# Designing an antibody Fv against a ParE toxin

The target is toxin ParE1/3/4 from Sphingomonas.

Target sequence: MTRSIWSASALADLGDIDRYFQDRSPDFARRVGASAIDAARLLADSPYLGPAFAGEIRKWSIRGTEYFILYRPVPDGVDIVRVMHSRRDTPHES

Starting Fv, numbered sequentially along each chain: VH: EVQLVESGGGLVQPGGSLRLSCAASGFTSSSSNSHWVRQAPGKGLEWVASIDLGTGTTSYADSVKGRFTISADTSKNTAYLQMNSLRAEDTAVYYCARSIYYIDEDDDGIQRRDYWGQGTLVTVSS VL: DIQMTQSPSSLSASVGDRVTITCRASQSIYYSLAWYQQKPGKAPKLLIYSYSYLQSGVPSRFSGSRSGTDFTLTISSLQPEDFATYYCQQTDLGNGRWTFGQGTKVEIK

The two are predicted to dock like this:
Amino acid sequence: MTRSIWSASALADLGDIDRYFQDRSPDFARRVGASAIDAARLLADSPYLGPAFAGEIRKWSIRGTEYFILYRPVPDGVDIVRVMHSRRDTPHES
Amino acid sequence: EVQLVESGGGLVQPGGSLRLSCAASGFTSSSSNSHWVRQAPGKGLEWVASIDLGTGTTSYADSVKGRFTISADTSKNTAYLQMNSLRAEDTAVYYCARSIYYIDEDDDGIQRRDYWGQGTLVTVSS
Amino acid sequence: DIQMTQSPSSLSASVGDRVTITCRASQSIYYSLAWYQQKPGKAPKLLIYSYSYLQSGVPSRFSGSRSGTDFTLTISSLQPEDFATYYCQQTDLGNGRWTFGQGTKVEIK
Repeated sequence: MTRSIWSASALADLGDIDRYFQDRSPDFARRVGASAIDAARLLADSPYLGPAFAGEIRKWSIRGTEYFILYRPVPDGVDIVRVMHSRRDTPHES
Repeated sequence: EVQLVESGGGLVQPGGSLRLSCAASGFTSSSSNSHWVRQAPGKGLEWVASIDLGTGTTSYADSVKGRFTISADTSKNTAYLQMNSLRAEDTAVYYCARSIYYIDEDDDGIQRRDYWGQGTLVTVSS
Repeated sequence: DIQMTQSPSSLSASVGDRVTITCRASQSIYYSLAWYQQKPGKAPKLLIYSYSYLQSGVPSRFSGSRSGTDFTLTISSLQPEDFATYYCQQTDLGNGRWTFGQGTKVEIK
């Protein structure tokens, strides 16, 4: 049984996306969230599909969006580290 | 079986120090959050501190900031709470907790699971 | 900082009663509100996360709902094992802070 584990930072990233689009395009925010979850399922089954990004961290573009997942392979799946906009490659924003 | 076991509680004088430990077993991922929550006798739950084991980010309640330090040794699967400059109002049962957010293969959305220890008593009295 | 105001502080009820407990957040919290049950001498037990999702193994008589910044825990038909203290809790996922409400003690009438 494969599993994706979501860091608090990755969940916060999803929450920020939802908050930003709440009054602009709530259907798009929902699709980004759903697509991120679908991508995490795919990666949990095939952890090395995404190209290397830094150290053990890998990157996966979320189809149909400008967002990508930073994740790490683990024995039974993946750890989801961040969900970031493609024009921002930094894992942290203040 | 996932277990959390707190240790290090006891009787200490005001101004003293104690170090609490939270040993975890049965965890295989470092992408969880470790928390300390305290409960004074007859009172409600009060969050104390957290550490994100994946990023190392820490946070503290205002009542303990500057006096308490949360840390973790991931090789020992153990979180710590260093408590300095203890006051009578720090007297409480201290719980450690871990929370994870996950999606299993058949889940429709993000799930959450908590694990809690049994608590360790800290008494600050002259 | 987010403040959580929980009410009532205590209530008395009979087996079979519908019990409602309310928690108000000082700011919008969409994804992070949880409800805990605690029995004397025991650690808290997570009942509900994301304001409405039941934790595995929690009976379906427990439910959670939201209206704006007001969150409600409902026990549709109180059982003897439900006499406990209940806490709402929010998580600021950006910094990992937890905030608990003051608690509601549910006692047998």

All structures and effects on binding described here are computed predictions, not measurements.

## The heavy chain and the target's strands

Step 1 pairs heavy D52L with heavy Y102T, which is expected to lower affinity sharply. In the starting design, heavy D52 only grazes target S9, while heavy Y102 rests against target R3 and I5. The variant has no reliable docked structure. Threonine may be too small to cover that stretch of strand, but the two edits cannot be separated. The start remains the working design.

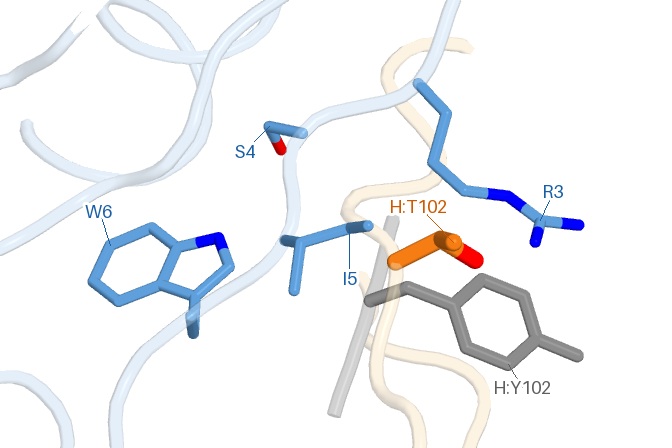
Heavy Y102T, laid onto the earlier pose beside target R3, S4, I5 and W6, with the old side chain gray, the new one orange and the target's residues blue. Here and below, any dashes link polar atoms that lie close in one sampled model; the text goes by what most predictions agree on, which may be fewer bonds.

In step 2, heavy S31D is predicted to hurt binding badly. The serine sits against target D79 and hydrogen bonds to it, whereas the aspartate variant cannot be placed with confidence. Replacing a hydrogen bond donor with a negative charge, right beside another negative charge, is a likely cause. The edit is dropped.

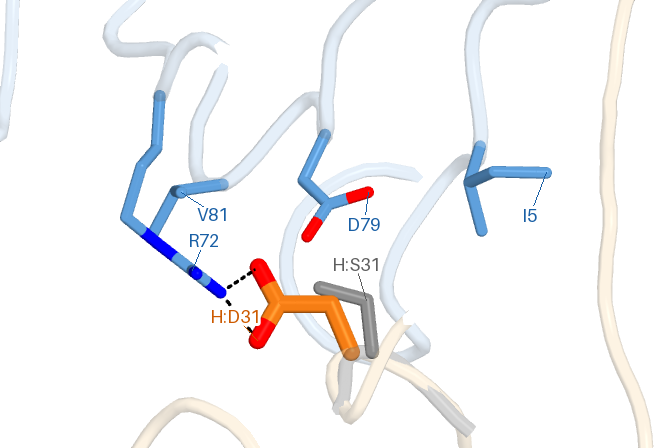
Heavy S31D with target I5, R72, D79 and V81.

Step 3, heavy D107E, shows essentially unchanged predicted binding. Both residues hydrogen bond to target R41 through their backbone, so a longer side chain plausibly matters little. The working design keeps D107.

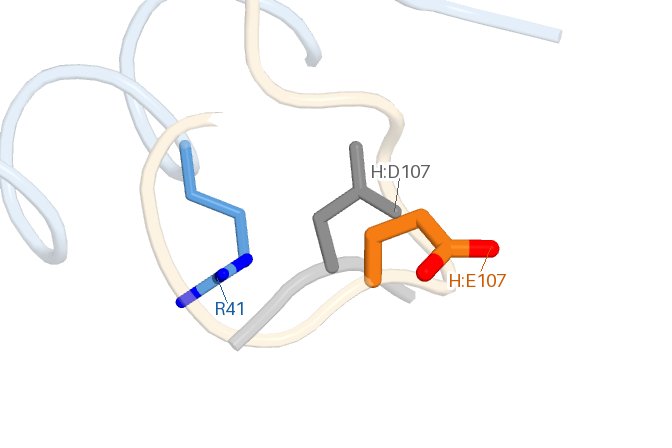
Heavy D107E with target R41.

With heavy Y101I in step 4, predicted affinity trails that of the working design by a wide margin. Heavy Y101 pairs its backbone with that of target W6 and lays its ring against target L11. With isoleucine, no dependable pose emerges. A greasy side chain alone seems insufficient, perhaps because the site needs a flat ring. Y101 stays.

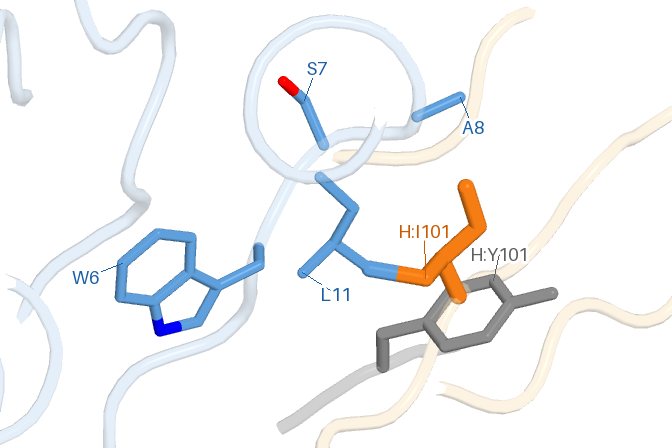
Heavy Y101I with target W6, S7, A8 and L11.

## Around the edges of the interface

Step 5 combines heavy E105D and light Y30G, which in silico should raise affinity. Heavy E105 makes a backbone-to-backbone hydrogen bond with target T2. The shorter aspartate keeps it, nestles against T2 and adds further hydrogen bonds there, though it still sits near the like charge of target D45. Light position 30 has no lasting contact before or after. A closer fit at T2 could explain the gain, but neither edit is tested alone. Both enter the working design.

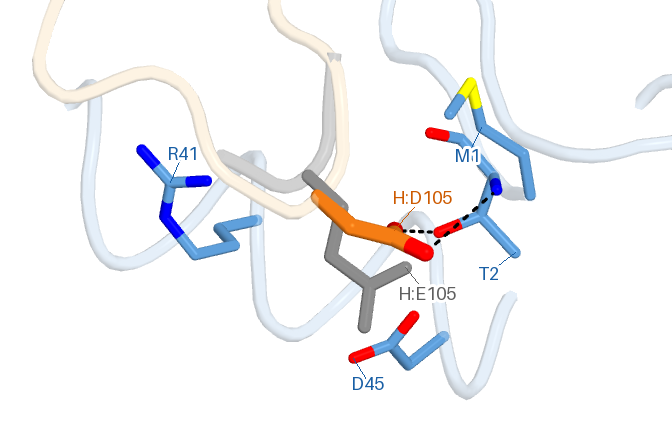
Heavy E105D with target M1, T2, R41 and D45.

In step 6, heavy S31K with heavy D107E is predicted to weaken binding greatly. No convincing complex forms to replace the old contacts, heavy S31 with target D79 and the heavy D107 backbone with target R41. Since D107E was neutral earlier, suspicion falls on the lysine, even though its charge complements D79. With aspartate also disfavored, position 31 may need a small, uncharged residue. Neither edit is kept.

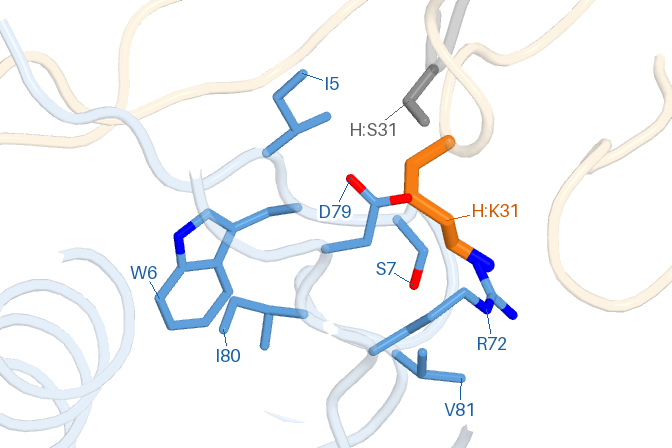
Heavy S31K with target I5, W6, S7, R72, D79, I80 and V81.

Step 7, light I29E, is expected to lower affinity. The isoleucine has no persistent contact with the target, and the glutamate merely brushes target R19. Meanwhile, light L93 loses its contact with target L11. The isoleucine may support the light-chain loops from within, a job a charged residue does poorly. It stays.

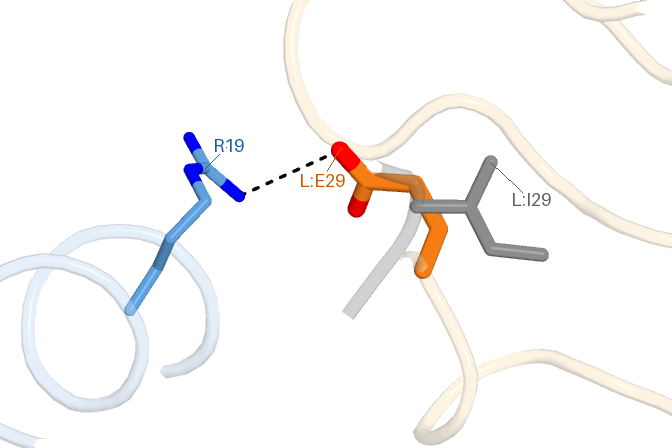
Light I29E with target R19.

## CDR-H2 and the light-chain loops

In step 8, heavy G54I is predicted to help binding greatly. Glycine offers the target no regular contact, but isoleucine reaches across target I5, S7, D79 and V81. Heavy I100 also comes to rest against target I5, while heavy D105 loses its close fit with target T2. The branched hydrophobic side chain appears to fill an unused patch spanning the target's strands. I54 joins the working design.

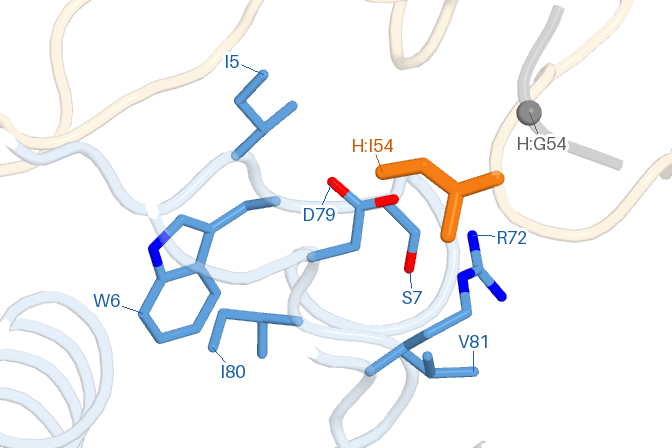
Heavy G54I with target I5, W6, S7, R72, D79, I80 and V81.

Step 9, light S32N, shows better predicted binding. Neither residue holds a contact with the target, and the gains appear on the other chain. Heavy S30 meets target I5, while heavy S32 and D52 hydrogen bond to the backbone of target W6 and S9, respectively. The effect looks indirect, and the contacts do not reveal how it arises. The edit is carried forward.

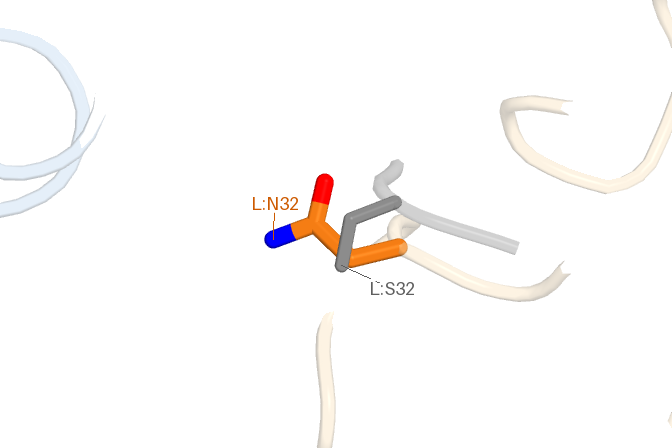
Light S32N, with no target residue close enough to be drawn.

For step 10, heavy I54G with light L93Y, predicted affinity falls far below that of the working design. Glycine gives up the patch of target I5, S7, D79 and V81, and heavy S30 and S32 lose contacts too. Gains at heavy S29, Y102 and D105 evidently do not compensate. Light Y93 touches target L11 and A12 just as leucine does. Given step 8, removing the isoleucine is the likelier cause. Both edits are discarded.

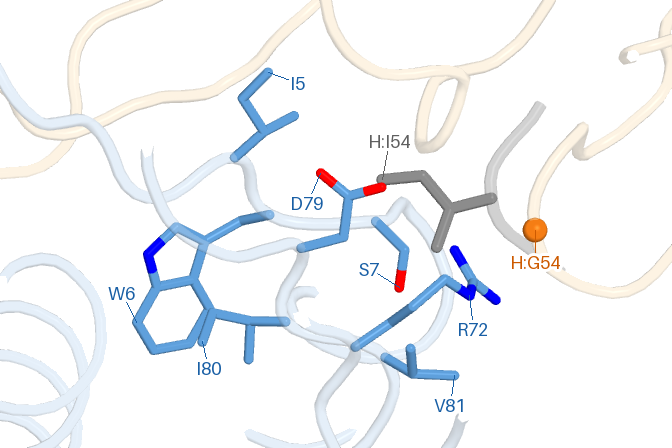
Heavy I54G with target I5, W6, S7, R72, D79, I80 and V81.

Step 11 brings light L93H and light W98Y, which together should raise affinity in silico. Histidine keeps the leucine's contacts with target L11 and A12 and extends them to A8. Tyrosine skims target A8, where the tryptophan had no stable contact. Light D92 also gains a salt bridge to target R19, although heavy I54 slips away from target I5. The pair may seat CDR-L3 more snugly along the target's helix, but the credit cannot be divided. Both are adopted.

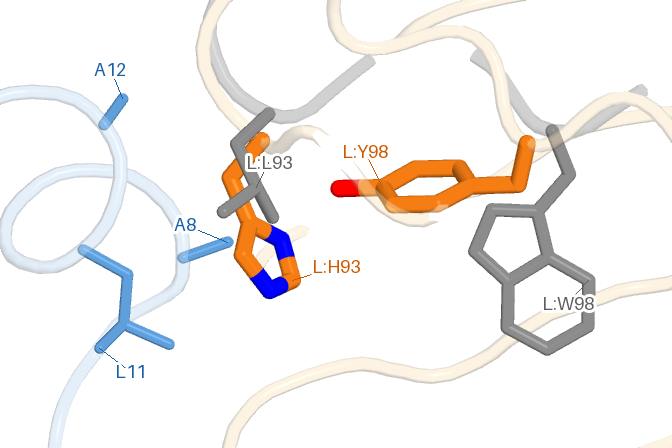
Light L93H and W98Y with target A8, L11 and A12.

## Along CDR-H3

In step 12, heavy Y102R with heavy D105E is predicted to weaken binding severely. In the working design, heavy Y102 lies against target R3, and the backbone of heavy D105 now hydrogen bonds to target R41. The variant yields no trustworthy pose. Glutamate at 105 was compatible with the starting complex, so placing an arginine against target R3 is the more plausible problem, though it is not isolated. Neither edit is retained.

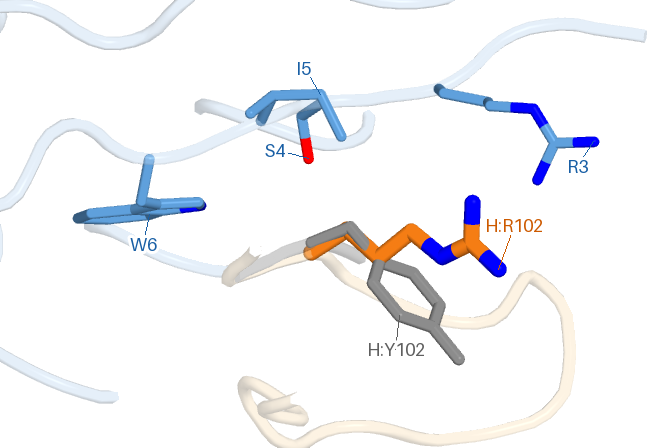
Heavy Y102R with target R3, S4, I5 and W6.

Step 13, heavy Y101L with heavy D108K, is expected to lower affinity steeply. Heavy Y101 engages target W6 and L11, while heavy D108 only just reaches target I37 and R41. After the edits, the docking is too uncertain to interpret. Losing the ring echoes step 4, but a lysine near target R41 could also be unfavorable. The working design is unchanged.

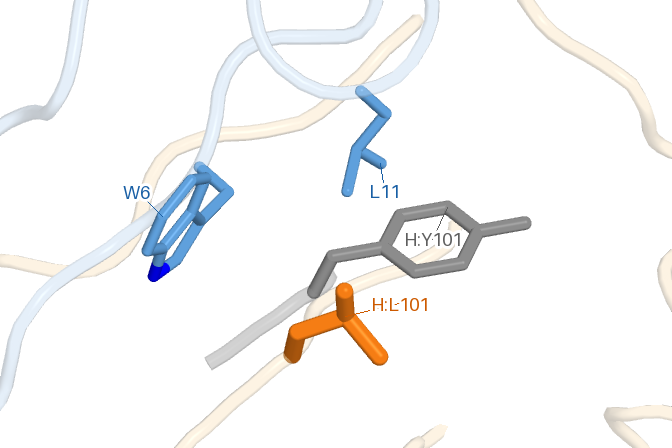
Heavy Y101L, laid onto the earlier pose, with target W6 and L11.

In step 14, heavy D106T is predicted to be neutral for binding. The aspartate has no consistent contact, whereas the threonine's backbone hydrogen bonds to target R41, a role heavy D105 gives up. Heavy D52 gains contact with target S7, and heavy D104 loses its salt bridge to target R3. These exchanges seem to cancel, and D106 stays.

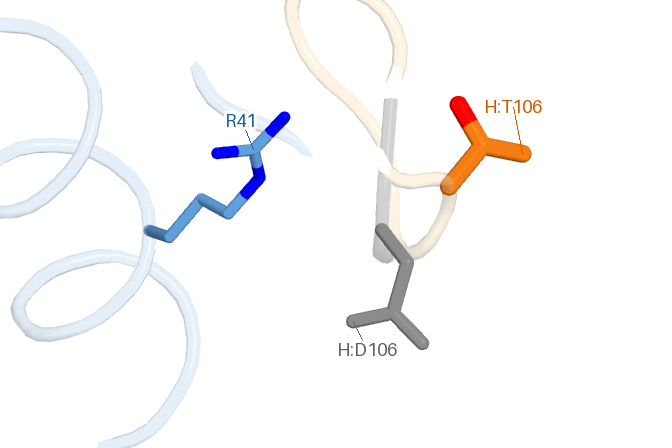
Heavy D106T with target R41.

Step 15, heavy I103L, shows about the same predicted binding. Leucine preserves the backbone pairing with target S4 and the contact with target I37, but loses target W6. Heavy I110 also lets go of target L11 and I37. The backbone pairing may matter more here than the exact hydrophobic shape. I103 is kept.

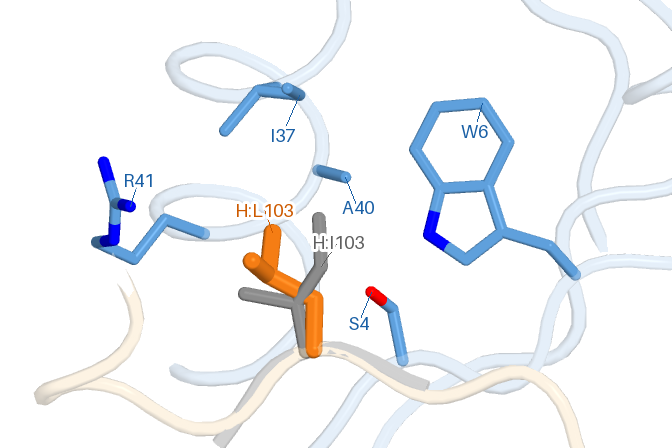
Heavy I103L with target S4, W6, I37, A40 and R41.

With heavy I103V and heavy I110V in step 16, predicted affinity roughly equals that of the working design. Heavy V103 retains the contacts with target S4, W6 and I37 and adds R41. Heavy V110 holds target L11 and I37 but no longer reaches W6. This hydrophobic surface appears to tolerate slightly smaller side chains. Both isoleucines remain.

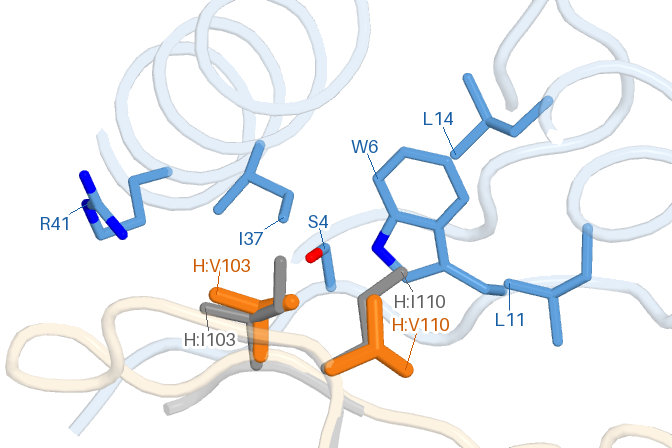
Heavy I103V and I110V with target S4, W6, L11, L14, I37 and R41.

Step 17 pairs heavy Y101H with heavy Y102W, which in silico should lower affinity. Heavy H101 still pairs with the backbone of target W6 and touches L11, and heavy W102 still lies against target R3, so the contacts do not explain the decline. This aromatic pair does preserve a pose, unlike the variants with a nonaromatic residue at either position. The tyrosines stay.

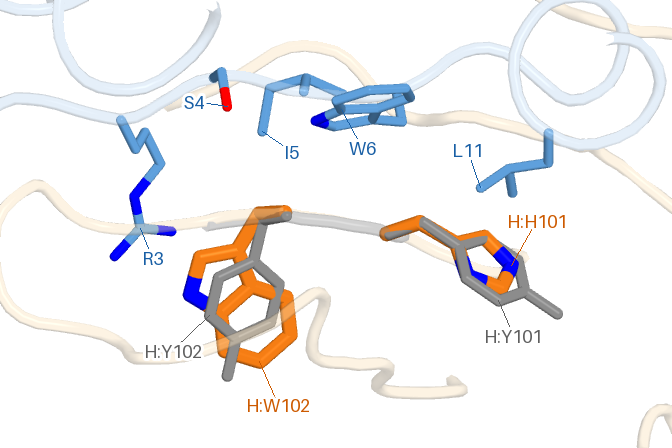
Heavy Y101H and Y102W with target R3, S4, I5, W6 and L11.

## CDR-H2 at the start of the target's helix

In step 18, heavy D52E with heavy I54V is predicted to weaken binding substantially. Heavy D52 rests against target A8 and hydrogen bonds to the backbone of A8 and S9 and to the S9 side chain. Glutamate keeps all this and reaches target S7 as well. Valine, however, holds only target V81, giving up S7 and D79. Heavy S29 and S30 lose target I5, and heavy S32 loses its bond to target W6, while heavy S31 picks up I5 and D79. Poorer filling at position 54 would fit steps 8 and 10, but the longer glutamate might also displace the loops. Neither edit is kept.

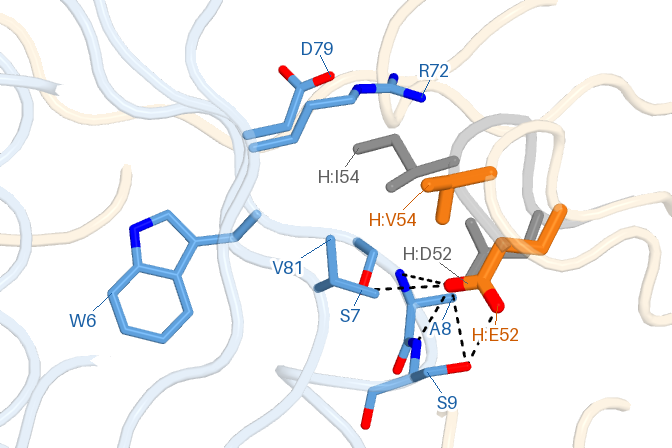
Heavy D52E and I54V with target W6, S7, A8, S9, R72, D79 and V81.

## What this target wants

The best design overall is the one from step 11, carrying heavy G54I and E105D with light Y30G, S32N, L93H and W98Y. Its modelled interface is confident, and its predicted binding is far better than that of the start.

Final sequence: VH: EVQLVESGGGLVQPGGSLRLSCAASGFTSSSSNSHWVRQAPGKGLEWVASIDLITGTTSYADSVKGRFTISADTSKNTAYLQMNSLRAEDTAVYYCARSIYYIDDDDDGIQRRDYWGQGTLVTVSS VL: DIQMTQSPSSLSASVGDRVTITCRASQSIGYNLAWYQQKPGKAPKLLIYSYSYLQSGVPSRFSGSRSGTDFTLTISSLQPEDFATYYCQQTDHGNGRYTFGQGTKVEIK

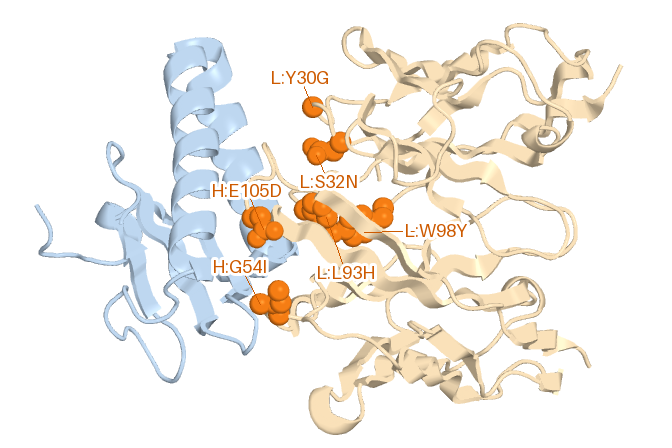
The whole final complex, with the target pale blue, the binder pale orange and the side chains that differ from the start as orange spheres.

The predictions favor a CDR-H3 that runs along the target's N-terminal strand, with heavy 101 and 103 pairing their backbones with target W6 and S4. Tyrosine is the preferred residue at heavy 101 and 102, against target L11 and R3, although 102 is only ever changed alongside another position. Heavy 103 and 110 suit aliphatic side chains facing target W6, L11 and I37, with some freedom in shape. Heavy 106 and 107, near target R41, tolerate the substitutions tried.

The clearest predicted gain comes from isoleucine at heavy 54, covering target S7, D79 and V81. Nearby, the favored design keeps small serines in CDR-H1 and an aspartate at heavy 52, whose charge suits the backbone amides at target A8 and S9. On the light chain, it places H93 against target A8, L11 and A12, pairs D92 with target R19, and benefits from N32 without direct contact.

The predictions argue against a charge of either sign at heavy 31, glutamate at light 29, giving up the ring at heavy 101 or 102, and shrinking heavy 54.